# Designing a minibinder against LptB

The target was LptB from an unclassified Hydrogenobaculum, the ATP-binding protein of the lipopolysaccharide export system. The site was a mixed surface of helices and loops, with aromatic and aliphatic side chains interspersed with charged ones.

Target sequence: MIEVLNISKSIKNNPIISNVSLQIHPGEIIGLMGPNGAGKTTIFNAISGFIKVDKGTIKIDGQEVTHYPPYKRARFGLSFLPQEHSLFEEITAWDNILMFADFIYKNKKDAQDISEELLQSFGLLEHKDKKAGELSGGMKRKLEVARCLLIKPSYIMLDEPFAGVDPVAISDIKKMLLDLKEKNIGILITDHNVFELLRLIDRGYIINHGSVLAEGTPKDLLKNEKVREVYIGYEIEL

Starting minibinder (77 residues): MKKEEFLDAMDKLYEIIYEGDENKALIALVLAFFYIAKIDGKVVNKKSIKKLRKLLRKKVNKEHFKIFDELFEYLIK

In silico complex, binder last:
């Protein structure tokens, strides 16, 4: 599992997060949620390794990674998917996968076989010869996840995967995430679309004023009056 | 360059880019593949390195790209 133990971060003596603890288990989809400015981005970036925490510990499967940069954490099975698209838009969907497969797989046949398998399983094989820049937002997101699978992650972090994506494509992305969960991949997701998150996640952490306000299933969170008051509101029902 | 020098160059590059305006997530992804390829003793195809090198040139500041060039030369070795 990923263990986050009492992490804190201040910027210019302004506390952003204080004493935050959370866990991500294999085969579990975890939502990191809360109002804007609550500290979600800081927690997300601390776990992925984009920021350095002042206090606390981060472990991946028992290995301390607290001060490792993101690229070292990838070696311990953590991949991240940023909100910003990370594709080379001027080359094909095929080339965006295969170029990186050539780094990982021993021979060309294996690299080609896994690249084809990934495109097939994500419904992208019929688009393999399109430039990545010509793909829809939903297809770009699926291609980015497929590329992450080349390094066989145990955990995937997704930053606002529903942003700029139409409702049909959101449904496809949710199906993809459920398939990854069934492969025993632990998932941490943050998104502004509260309704889609609550319908997807197994558990959520609600962050408010830099701390964990609540943790629970979507049902537990919707029953929590404080969570409704500060974040979810009263319009959302499952 | 030795393994330790390679790792130090990767750390230096990440720290420079982390504080810049460049696409940190794309660069961290590329560095993750570099790290895994080199540390796990994987063979990296020279054609694939040249292709990635050309694509990254368009995505990265010229001064930062010089550090990438050093890493690419090490990966080819």

Binder helix 2 made most of the interface, reaching target F50, Y71, F88, F100 and F103. Helix 1 lay against target F50 and Y71, and helix 3 against target F88, M99 and F103. All structures and binding effects were computed, not measured. Each trial applied swaps to the best binder so far, called the template, and was compared with it.

## 1. K24->R

K24->R left predicted affinity about the same, and the template stayed. In binder helix 2, arginine lay against target F50 as lysine had. Both offer an aromatic ring a long, positively charged side chain, which may make them interchangeable here.

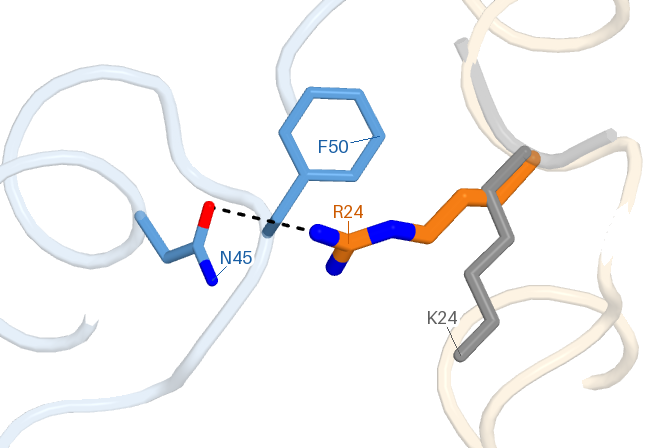
The K24->R swap near target N45 and F50, with the old side chain gray, the new one orange and target residues blue. Here and below, any dashes link polar atoms that lie close in one sampled model; only those that persist from model to model count as bonds in the text.

## 2. L29->T/K42->I

L29->T/K42->I was predicted to improve binding and became the template. In the binder loop after helix 2, K42 had touched target I104 and hydrogen-bonded to its backbone. Isoleucine gave up that bond but contacted target F103, I104 and K106, plausibly suiting this largely nonpolar patch. In helix 2, L29 had rested on target R147, whereas threonine only grazed R147 and S86. Neither swap was tested alone.

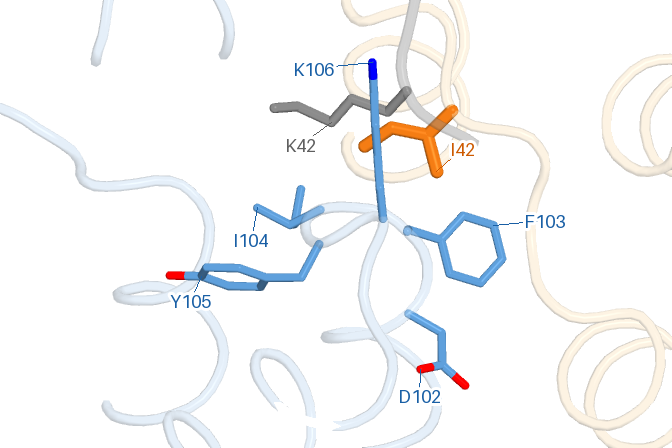
The K42->I swap beside target F103, I104 and K106.

## 3. I17->W/I36->V

Predicted affinity hardly moved with I17->W/I36->V, so neither swap was kept. In binder helix 1, tryptophan lost isoleucine's contact with target F50 and found no stable replacement. In helix 2, the shorter valine retained target I104 but no longer reached R75 or I151. The lost contacts were apparently dispensable.

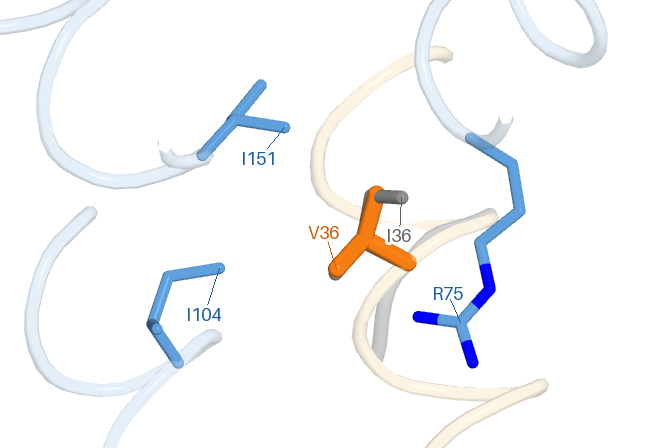
The I36->V swap with target R75, I104 and I151.

## 4. M10->L/Y35->I

M10->L/Y35->I was predicted to impair binding severely and was dropped. Leucine in binder helix 1 met target Y71 just as methionine had. In helix 2, Y35 had spanned target Y71, K72 and R75; isoleucine missed R75, and the salt bridge from binder D40 to that arginine also vanished. A broad aromatic ring may support these long basic side chains better, though the methionine swap could have contributed.

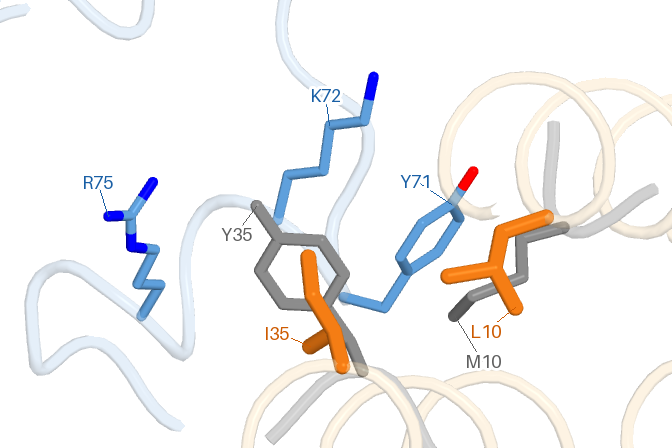
The M10->L/Y35->I swaps near target Y71, K72 and R75.

## 5. K24->Y/I36->Q

K24->Y/I36->Q made no appreciable difference to predicted affinity, and the template was retained. Both positions lay in binder helix 2. K24, which in this template made a backbone hydrogen bond to target E84, gave way to a tyrosine resting on target F50. Glutamine kept isoleucine's contacts with target I104 and I151 and hydrogen-bonded to R75. Position 36 thus seemed to accept a polar tip as well as a smaller side chain.

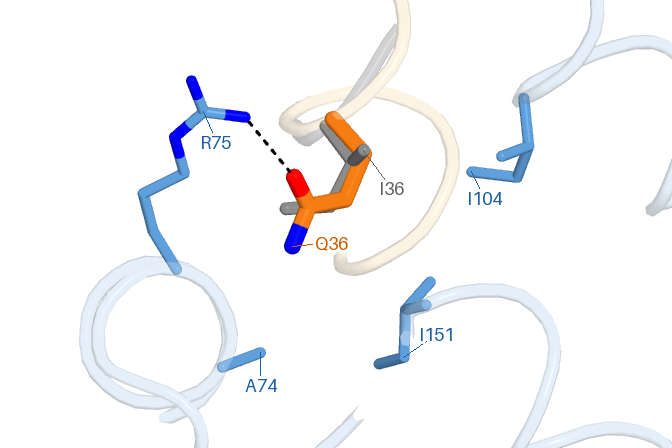
The I36->Q swap among target A74, R75, I104 and I151.

## 6. L55->A

With L55->A, predicted affinity stayed roughly level, and the swap was not adopted. Leucine in binder helix 3 had touched target F88, E90, I91 and M99, while alanine reached only F88. A well-connected residue can evidently be trimmed at little predicted cost.

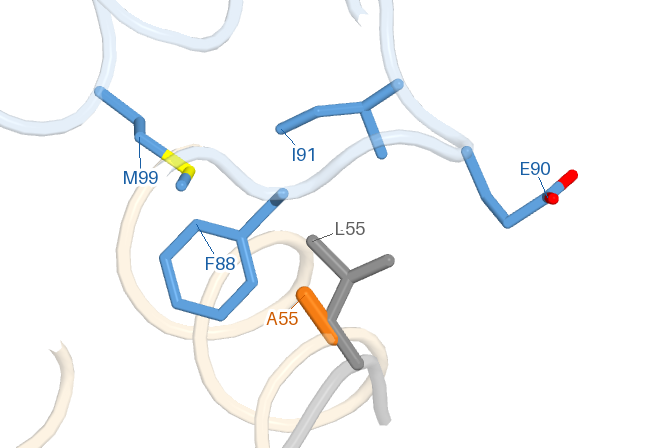
The L55->A swap facing target F88, E90, I91 and M99.

## 7. A25->G/L52->E

Predicted affinity decreased sharply with A25->G/L52->E, and the pair was discarded. In binder helix 2, A25 had fitted against target P82, E84 and S86, with a backbone hydrogen bond to E84; glycine only brushed P82 and S86. In helix 3, L52 had sat among target F88, M99 and F103, and glutamate lost F88. Either swap could be responsible: glycine tends to destabilize helices, and burying a carboxylate among nonpolar residues is costly.

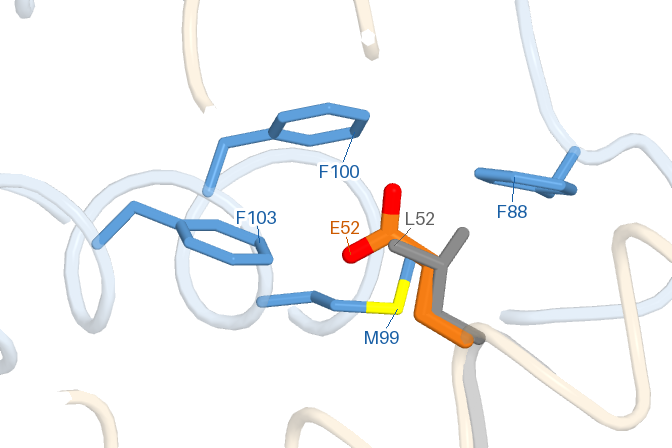
The L52->E swap amid target F88, M99, F100 and F103.

## 8. F34->M

F34->M increased predicted affinity and was carried forward. Phenylalanine in binder helix 2 had leaned on target F103, which methionine scarcely touched. Elsewhere, binder V30 gained contact with target F88, and binder D11 regained a salt bridge to target K72. The flexible methionine may have let neighbors settle better, since its own contacts did not explain the gain.

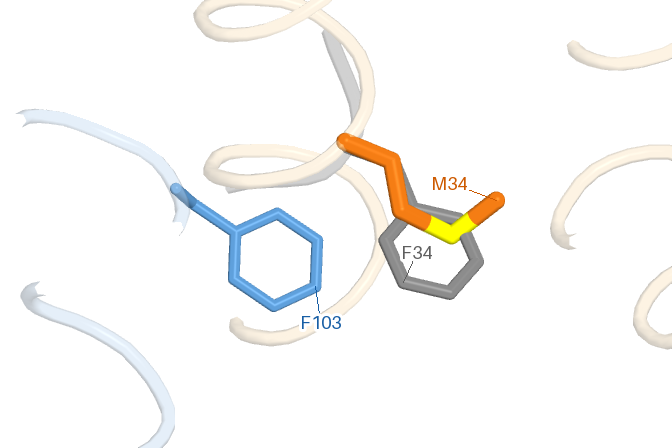
The F34->M swap next to target F103.

## 9. A28->S/I42->L

A28->S/I42->L was predicted to impair binding, leaving the template in place. Serine in binder helix 2 preserved alanine's contact with target F50. At loop position 42, leucine held target I104 but lost F103 and K106. Isoleucine's branching near the backbone may fit this patch better, although the pairing left that unproven.

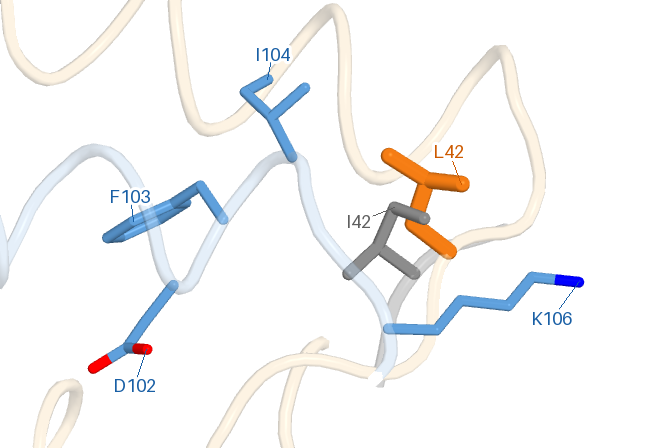
The I42->L swap near target F103, I104 and K106.

## 10. F33->Y/I39->L

F33->Y/I39->L had little effect on predicted affinity and was not retained. In binder helix 2, F33 nestled among target F100, F103, I104, R147, L150 and I151. Tyrosine kept the nonpolar contacts and hydrogen-bonded to the R147 backbone, perhaps just repaying the cost of burying a hydroxyl. Leucine at 39, in the same helix, touched target R75 as isoleucine had.

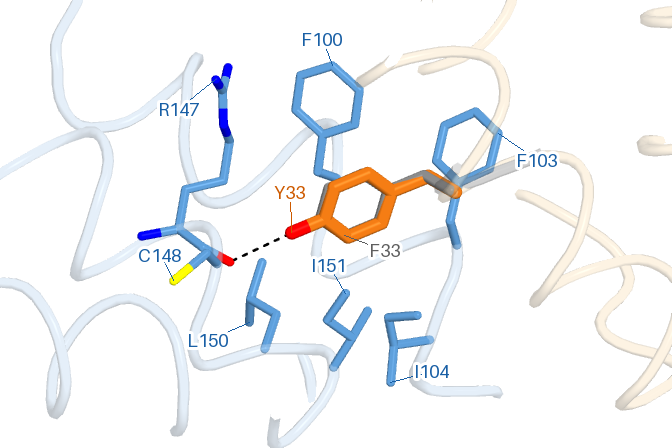
The F33->Y swap surrounded by target F100, F103, I104, R147, L150 and I151.

## 11. E22->Q/K51->Q

Predicted affinity was essentially unchanged by E22->Q/K51->Q, and the template stood. Binder loop position 22 made no lasting target contact with either residue. In helix 3, glutamine kept K51's contact with target M99 but lost its salt bridge to target D95. Such ion pairs often add little when water competes for both charges.

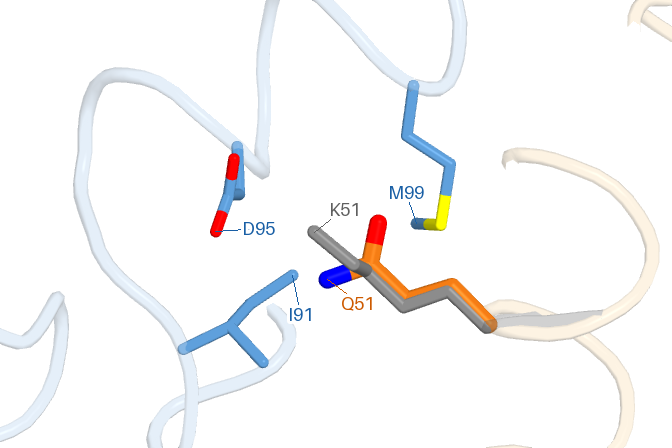
The K51->Q swap beside target I91, D95 and M99.

## 12. Y14->N/A28->S

Y14->N/A28->S was predicted to improve binding, making it the new template. In binder helix 1, Y14 had covered target P69, P70 and Y71 and hydrogen-bonded to the G49 backbone; asparagine touched only Y71. Serine at 28 again lay against target F50, while binder I17 and K24 gained contact with that ring and binder Y18 with target K52. Removing the bulky tyrosine may have let them move in. A28->S had also been part of trial 9, where predicted affinity decreased, so its own effect remained unclear.

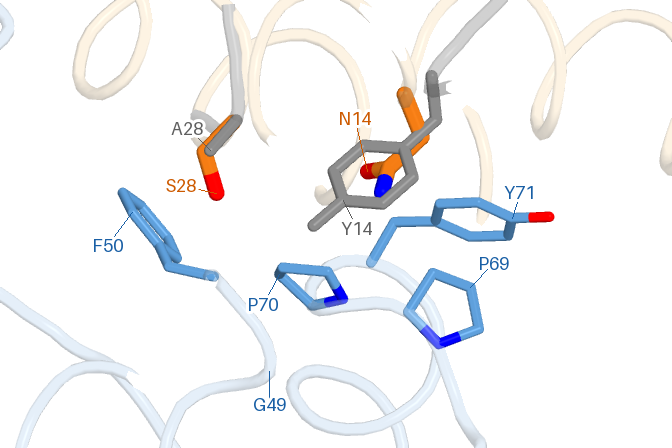
The Y14->N/A28->S swaps near target G49, F50, P69, P70 and Y71.

## 13. Y18->V/M34->E

A large decrease in predicted affinity followed Y18->V/M34->E, and neither swap went forward. In binder helix 1, Y18 had rested on target F50 and K52, but valine barely reached F50. In helix 2, glutamate contacted target F103 more than methionine had, placing a charge against a nonpolar ring. Lost aromatic packing, the new charge or both could account for the result.

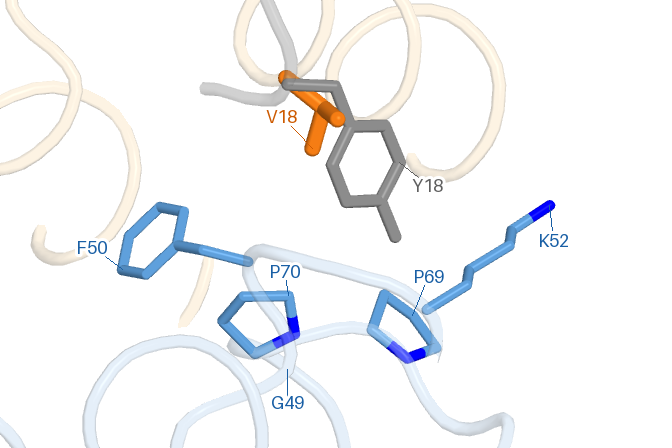
The Y18->V swap near target F50 and K52.

## 14. K59->N

K59->N was predicted to impair binding and was set aside. Lysine in binder helix 3 had only skimmed target E90, whereas asparagine hydrogen-bonded to it. The new bond may not have replaced the longer-range attraction between opposite charges, and asparagine is also less favorable in a helix.

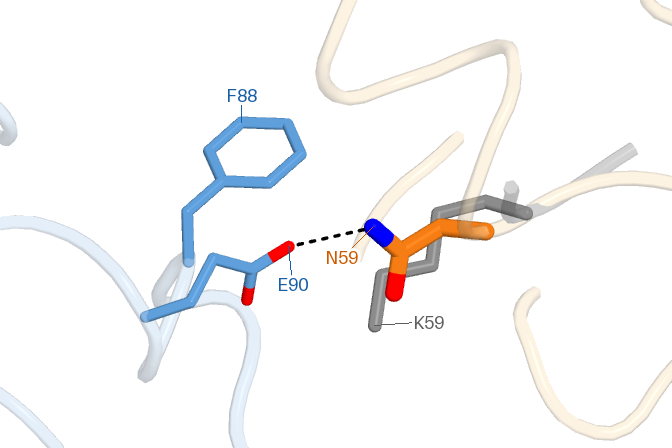
The K59->N swap near target F88 and E90.

## 15. A32->M

A32->M left predicted affinity much as it was, and the template was kept. Alanine in binder helix 2 had made only glancing contact with target Y71 and A74. Methionine packed against target A74 and I151, but binder T29 lost target F100. There seemed to be room for a larger side chain without any reward for filling it.

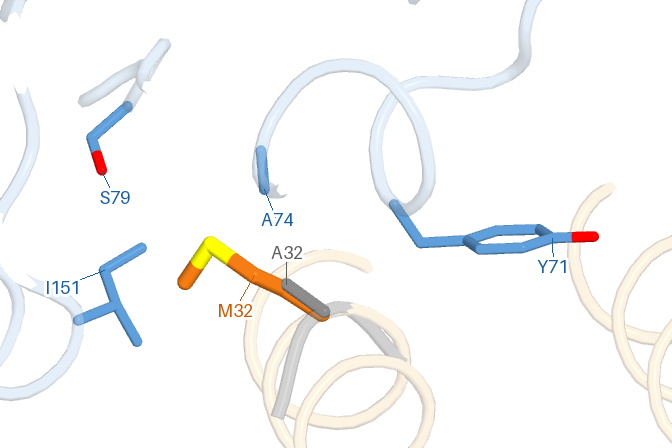
The A32->M swap with target Y71, A74 and I151.

## Final design

The best design came from trial 12 and carried Y14->N/A28->S/L29->T/F34->M/K42->I. Its interface was modeled with confidence, and its predicted binding was much better than that of the start.

Final sequence: MKKEEFLDAMDKLNEIIYEGDENKALISTVLAFMYIAKIDGIVVNKKSIKKLRKLLRKKVNKEHFKIFDELFEYLIK

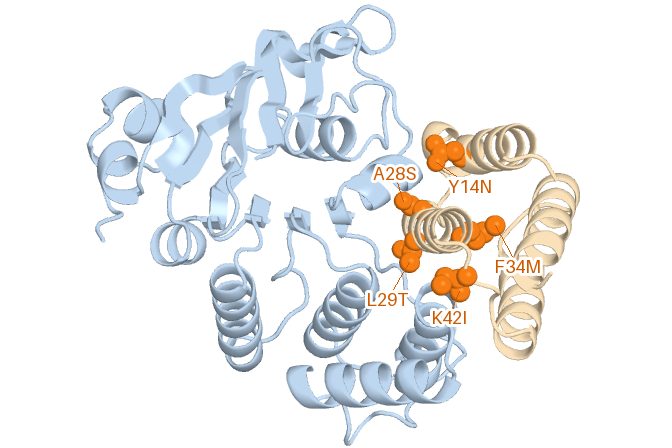
The final complex, with the target pale blue, the binder pale orange and side chains that differ from the start as orange spheres.

## What the predictions favor

The predictions favored nonpolar coverage of target F88, M99, F100, F103 and I104. The binder supplied it through an aromatic residue at 33, leucines at 26 and 52, and isoleucine at 42. Binder Y18 covered target F50 and K52, Y35 spanned target Y71, K72 and R75, and A25 fitted against the target loop around E84. Evidence for positions 18, 25, 35, 42 and 52 came from paired swaps, and L26 was never varied.

Single swaps supported methionine over phenylalanine at binder position 34, and lysine over asparagine at 59, near target E90. Smaller polar residues at 14 and 29 accompanied predicted gains, while positions 24, 32, 36, 51 and 55 tolerated the changes tried. Extra contacts or hydrogen bonds did not reliably help. The changes to avoid, each seen within a pair predicted to impair binding heavily, were glutamate at 34 or 52 beside target F103, glycine at 25, and smaller aliphatic residues in place of Y18 or Y35.